Side-chain edits to a minibinder against Burkholderia acyl carrier protein

The binder covers a largely helical face of the acyl carrier protein from Burkholderia, where nonpolar side chains lie among polar and charged ones. All structures and outcomes here are computed, not measured, with each effect drawn from a comparison of predicted interfaces.

Target sequence: MNQDIKRIVAQILRLSGPDQVADSASLFRELNMSPIDYVALCDALHTKVDHRVNLDNLWPFDHMLLDPQWHTGTEWTDAGWKQVCDLMNWPARDKCGAQNLDEHFSVNYIGRRIAQFG

Starting design, a 67-residue minibinder and the first lead: PLFYFFFMTFEESVESLIRDFKRSGYTTEEDFERAVRVLAKFFSDEELLAKGIKRLRKFIEELRRKQ

A model of the two together, with the target as the first chain:
């Protein structure tokens, strides 16, 4: 699965090959994935990897920011932060801002997220 | 990251997409349609969306002419 994801990422980002995509590299920050690239990634994963993937459920944290149950507008609620940790497969840890989650969007995350659908 | 679009005006969002086109050289119809999907994710006003779509279309066609 990770190798297939890396091929898709490399193709979308016009890298020379999947070996240019480390499992833990931040796609948004280190590989400069744009919003248009993100939509292309969701489309390719949907078609080639798992038909349940869409642009809303691969990286759900953008939607969670708008829901007062999860985020107050300035910080995560306790319930919101627990959901973040569950989706990230993190043990309990100190809250961080939504903007700091971007560094964790990686091939490893994508593989785990897709497994969560099954 | 899509996070920033929640805090941008419509004009800022269109300009951000145009900058992405300039930087990455997106010129296919698929690239255009994906940009429209990004814009539609954050703005539901049909009249605003139509203006943004027209502006993005005009920009992509100018890029294609230069290639």

Binder helix 1 lies against target P35 and the surface around D62. Helix 2 and the loop after it cover target I36 and reach R14 and D37, while helix 3 runs from target P35 and I36 toward D43 and D56.

The first step combines F5D, L17W and R37L. By the model's reckoning, this variant is a far weaker binder than the current lead. In the lead, binder F5 rests on target P35, L17 on target I36, and R37 forms a salt bridge with target D43. The variant cannot be placed reliably. A charge beside proline, crowding by tryptophan and the missing ion pair could each contribute.

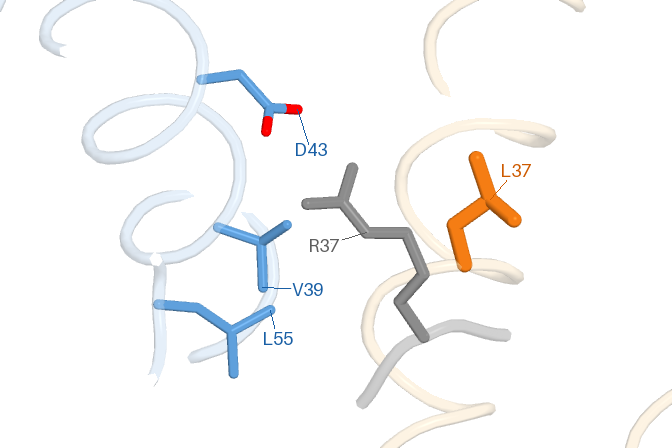
R37L near target V39, D43 and L55, with the variant overlaid on the earlier pose, the old side chain gray, the new one orange and target residues blue. In every panel, a dashed line is a polar contact in that particular model; a bond that most other predictions lack is treated as absent in the text.

Bearing F21A alone, the binder is predicted to bind much less strongly. F21, in helix 2, lies against target I36, and without its ring the model finds no dependable binding mode. Alanine is probably too small to cover the isoleucine, although the ring may also support the binder's fold.

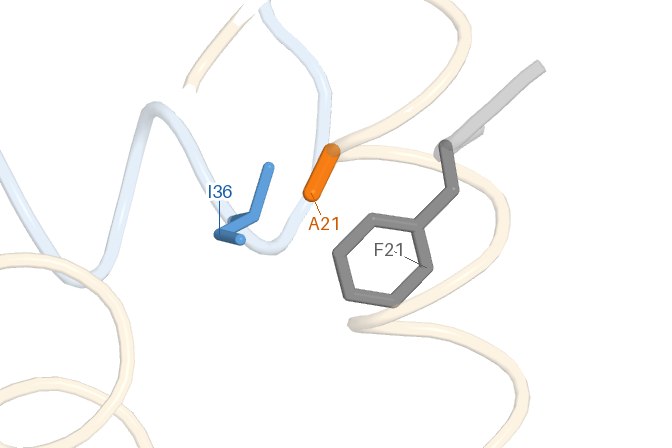
F21A beside target I36.

Together, P1T, L17V and R37E strongly disfavor predicted binding. Binder P1 only grazes the target, whereas L17V shortens a side chain touching target I36, and R37E sets an acid where arginine paired with target D43. Repulsion is plausible, but no trustworthy pose is available to separate the edits.

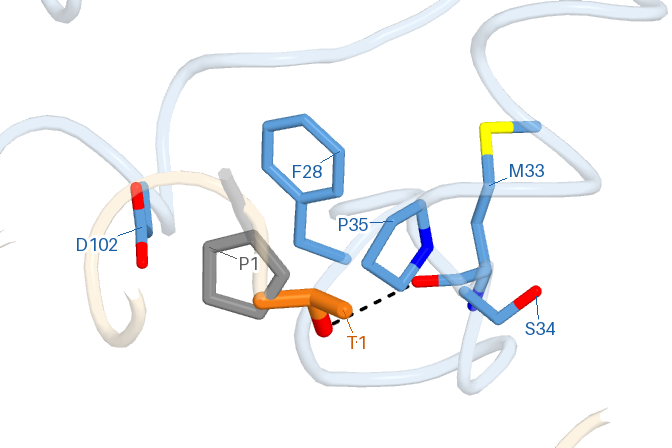
P1T near target F28, M33, P35 and D102.

The L2Q, L17V and Y26F variant is computed to be a far weaker binder than the current lead. L2, in helix 1, nestles against target P35, Y38 and D62, and binder loop residue Y26 hydrogen-bonds to target S34 and D37. Phenylalanine lacks the hydroxyl for such bonds, and the other edits reduce nonpolar surface. The variant's placement is uncertain, so these causes remain conjecture.

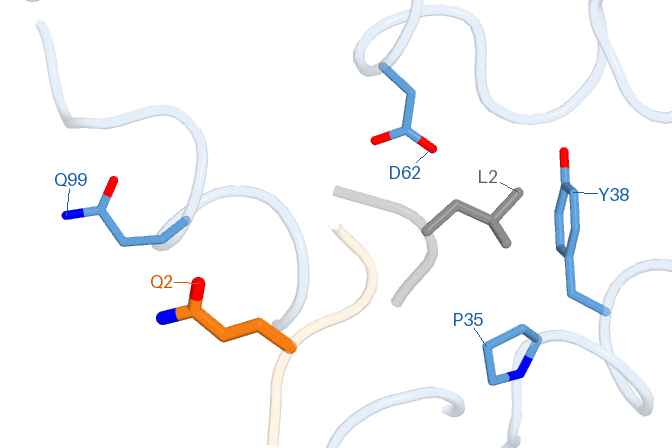
L2Q overlaid on the earlier pose, with target P35, Y38, D62 and Q99.

With L2N, D20L and S24D, the binder is expected to bind about as strongly as the current lead, which is retained. Binder N2 keeps target P35 and trades Y38 and D62 for F28. In helix 2, L20 settles onto target S34 and P35, which aspartate only brushed, while D24 loses the backbone hydrogen bond to target R14. Binder F42 replaces F6 against target D62. Gains and losses may roughly cancel.

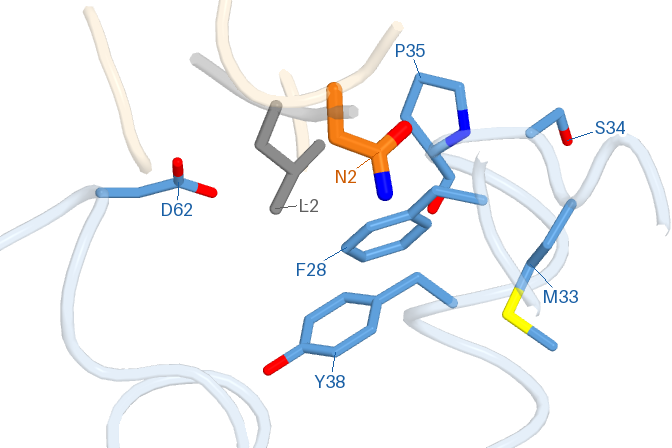
L2N among target F28, P35, Y38 and D62.

The combination of L2N, D31L and R34D heavily disfavors binding in the model. Binder R34, in helix 3, lies across target V39 and A40 and pairs with D43, whereas binder D31 scarcely reaches target I36. No reliable pose emerges. Since L2N was tolerated in the previous combination, the charge reversal facing D43 is a likelier cause.

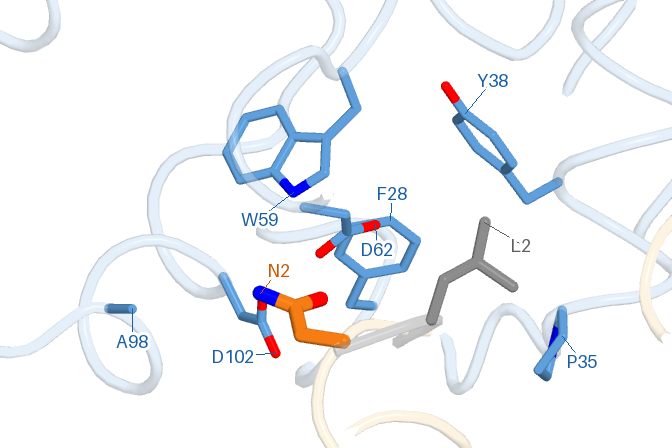
L2N overlaid on the earlier pose, near target F28, P35, Y38 and D62.

By the model's estimate, the single edit R34M gives a far weaker binder than the current lead. Methionine could mimic arginine's nonpolar stem against target V39 and A40, but cannot form a salt bridge with D43. The complex is no longer well defined, suggesting that the charged tip matters.

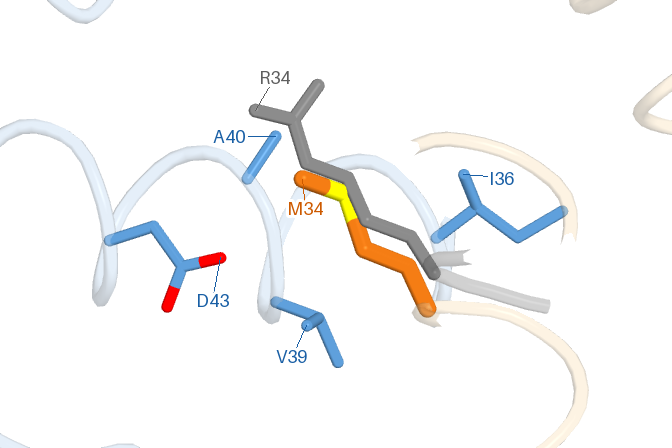
R34M beside target I36, V39, A40 and D43.

Carrying R34F instead, the binder is predicted to bind much less strongly than the lead. The ring offers ample nonpolar surface but no partner for target D43, and again no dependable pose results. Hydrophobic bulk alone appears insufficient here.

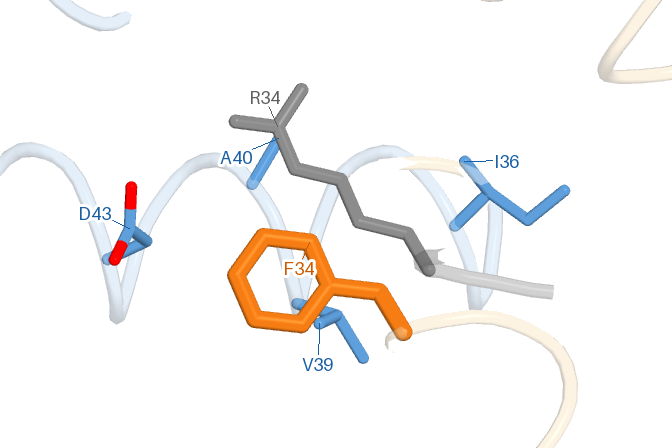
R34F beside target I36, V39, A40 and D43.

Introducing L2G, Y26F and R34K disfavors modelled binding. Binder G2, lacking a side chain, only skims target F28 and D102, and F26 holds no steady contact, losing the bonds to target S34 and D37. Binder K34 lies on target I36, V39 and A40 but makes no salt bridge with D43, so positive charge does not guarantee that pairing. Binder F42 again takes over from F6 at target D62. Any of the three edits may contribute to the decline.

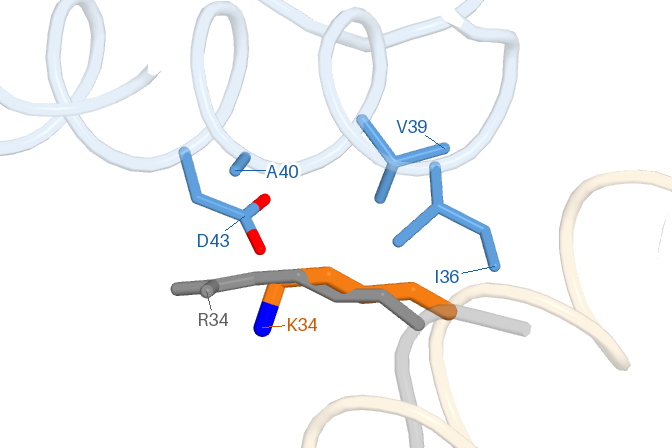
R34K with target I36, V39, A40 and D43.

The D20P, S24D and R37Q variant is, by computation, a far weaker binder than the current lead. Glutamine removes the charge that binder R37 offers target D43, and proline, having no backbone amide hydrogen, may distort helix 2. Without a credible pose, neither explanation can be confirmed.

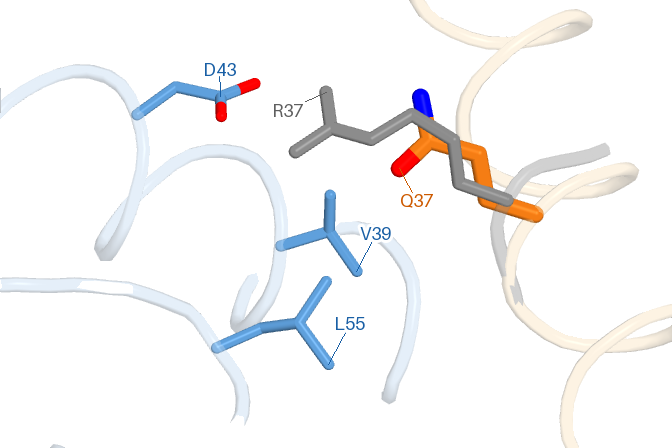
R37Q near target V39, D43 and L55.

Bearing F3R, the binder is predicted to bind more strongly, and this variant becomes the current lead. F3, in helix 1, makes a backbone hydrogen bond to target D62 and touches L65, A98 and Q99. Arginine preserves all of these, lies along target D62, and adds salt bridges to D62 and D102. Its stem apparently substitutes for the ring while its tip engages acids that phenylalanine cannot pair with. Binder Y26 also gains contact with target R14.

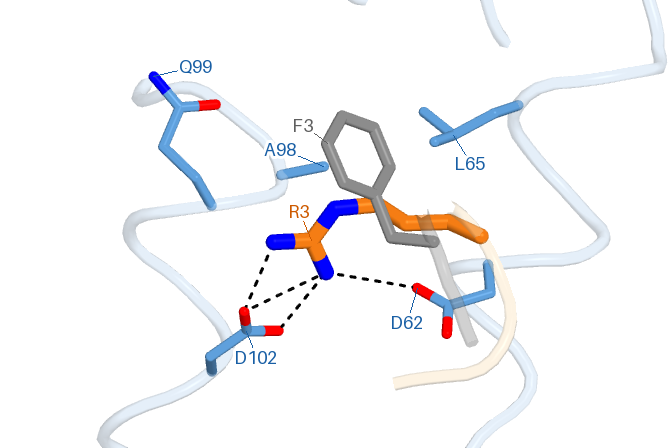
F3R among target D62, L65, A98, Q99 and D102.

Applied to this lead, P1S, R3Y and R34Y strongly disfavor predicted binding. Binder S1 stays on target F28 and adds a hydrogen bond to D102, but Y3 retains only target L65 and A98, forfeiting the salt bridges and backbone bond. Binder Y34 still covers target V39 and A40, with a hydrogen bond to D43 replacing the ion pair. Neutral hydrogen bonds seem poor compensation for the lost charges.

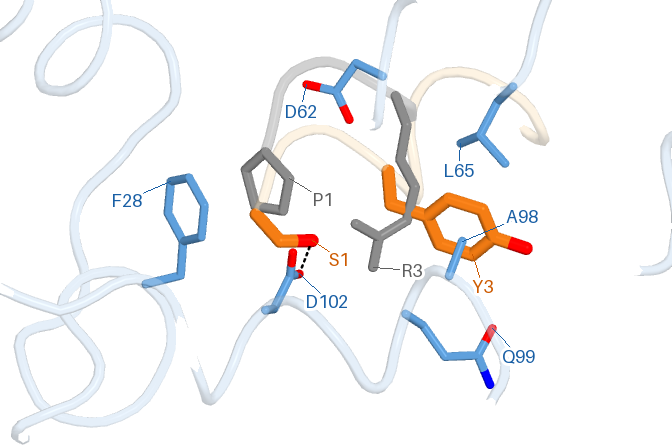
R3Y and P1S with target F28, D62, L65, A98 and D102.

The F5I, D31F and R37N variant is modelled as a far weaker binder than the current lead. It removes the ring resting on target P35, adds bulk near target I36, and replaces a partner of target D43 with a short neutral amide. Its pose is unresolved, and so is each edit's share.

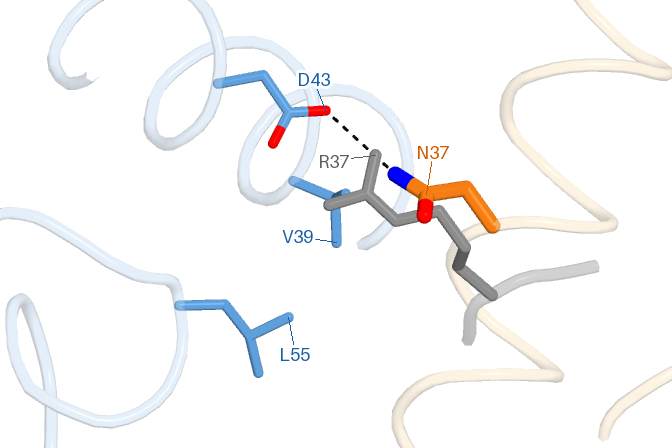
R37N near target V39, D43 and L55.

With S24K, T27E and K66A, the binder is expected to bind more strongly, and all three edits join F3R in the current lead. S24, at the end of helix 2, only brushes target R14 in the preceding lead. K24 makes a backbone hydrogen bond to R14, bonds to the backbone of target N32 and forms a salt bridge with target D37. Binder G25 gains a backbone bond to R14 as Y26 loses its contact there. Binder positions 27, in a loop, and 66, in helix 4, hold no steady target contact before or after. Lysine's reach and charge are therefore the likeliest explanation, though no variant isolates them.

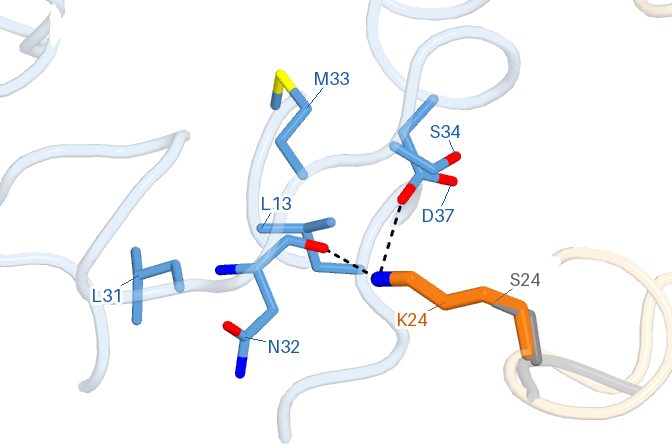
S24K near target L13, N32, S34 and D37.

Adding P1S, D31Y and I53T sharply disfavors computed binding. In the lead, binder P1 rests on target F28, D31 grazes target R14 and I36, and I53, in helix 4, has no lasting target contact. The variant lacks a reliable pose, and these modest contacts do not explain so large a loss.

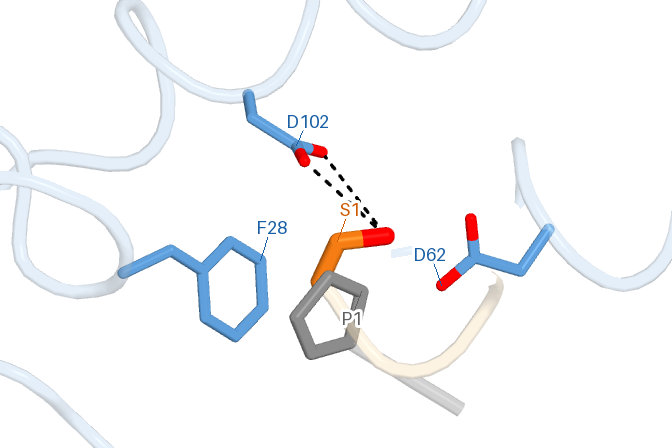
P1S near target F28, D62 and D102.

By the model's reckoning, the R3H, Y26Q and R37F variant is a far weaker binder than the current lead. Binder H3 hydrogen-bonds to target D62 but loses the salt bridges to D62 and D102. Binder Q26 keeps a bond to target D37 while giving up S34 and I36, and F37 leaves target D43 for L55. New packing by binder D20, K24 and R34 apparently cannot offset the missing ion pairs and tyrosine ring.

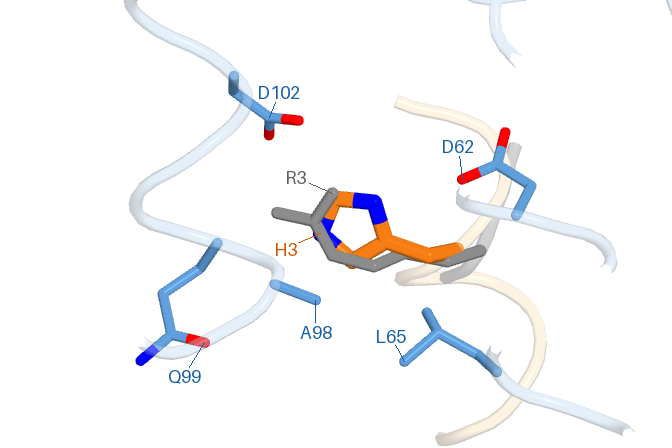
R3H among target D62, L65, A98, Q99 and D102.

The best design overall carries F3R, S24K, T27E and K66A, and is predicted to bind far more strongly than the starting design, with a confidently modelled interface.

Final sequence: PLRYFFFMTFEESVESLIRDFKRKGYETEEDFERAVRVLAKFFSDEELLAKGIKRLRKFIEELRRAQ

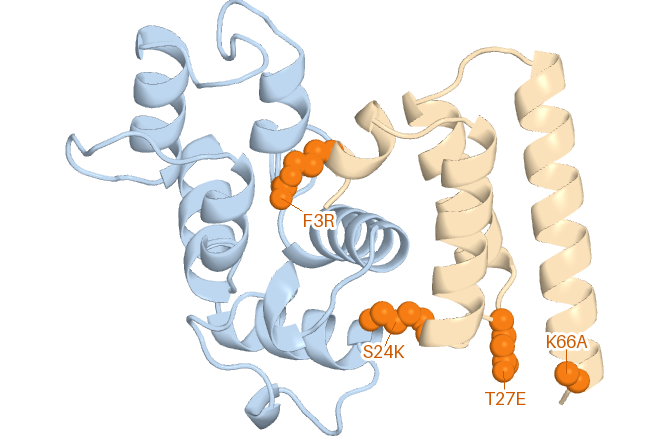
The final complex, with the target pale blue, the binder pale orange and side chains differing from the start as orange spheres.

The predictions favor a binder that covers target P35 and I36 with nonpolar side chains and meets the surrounding aspartates with long, positively charged ones. Binder L2, F5 and V38 cover P35, while L17, F21 and A35 cover I36, and Y26 combines a ring on I36 with hydrogen bonds to target S34 and D37. Around this center, the favored pairings are binder R3 with target D62 and D102, K24 with target D37, R34 and R37 with target D43, and the unedited K41 with target D56. Single edits support arginine at positions 3 and 34 and a large nonpolar residue at 21; the other preferences rest on combined edits or contacts alone. The predictions argue against trimming the cover over I36, replacing Y26, putting proline in helix 2, or setting neutral or acidic side chains opposite target D43.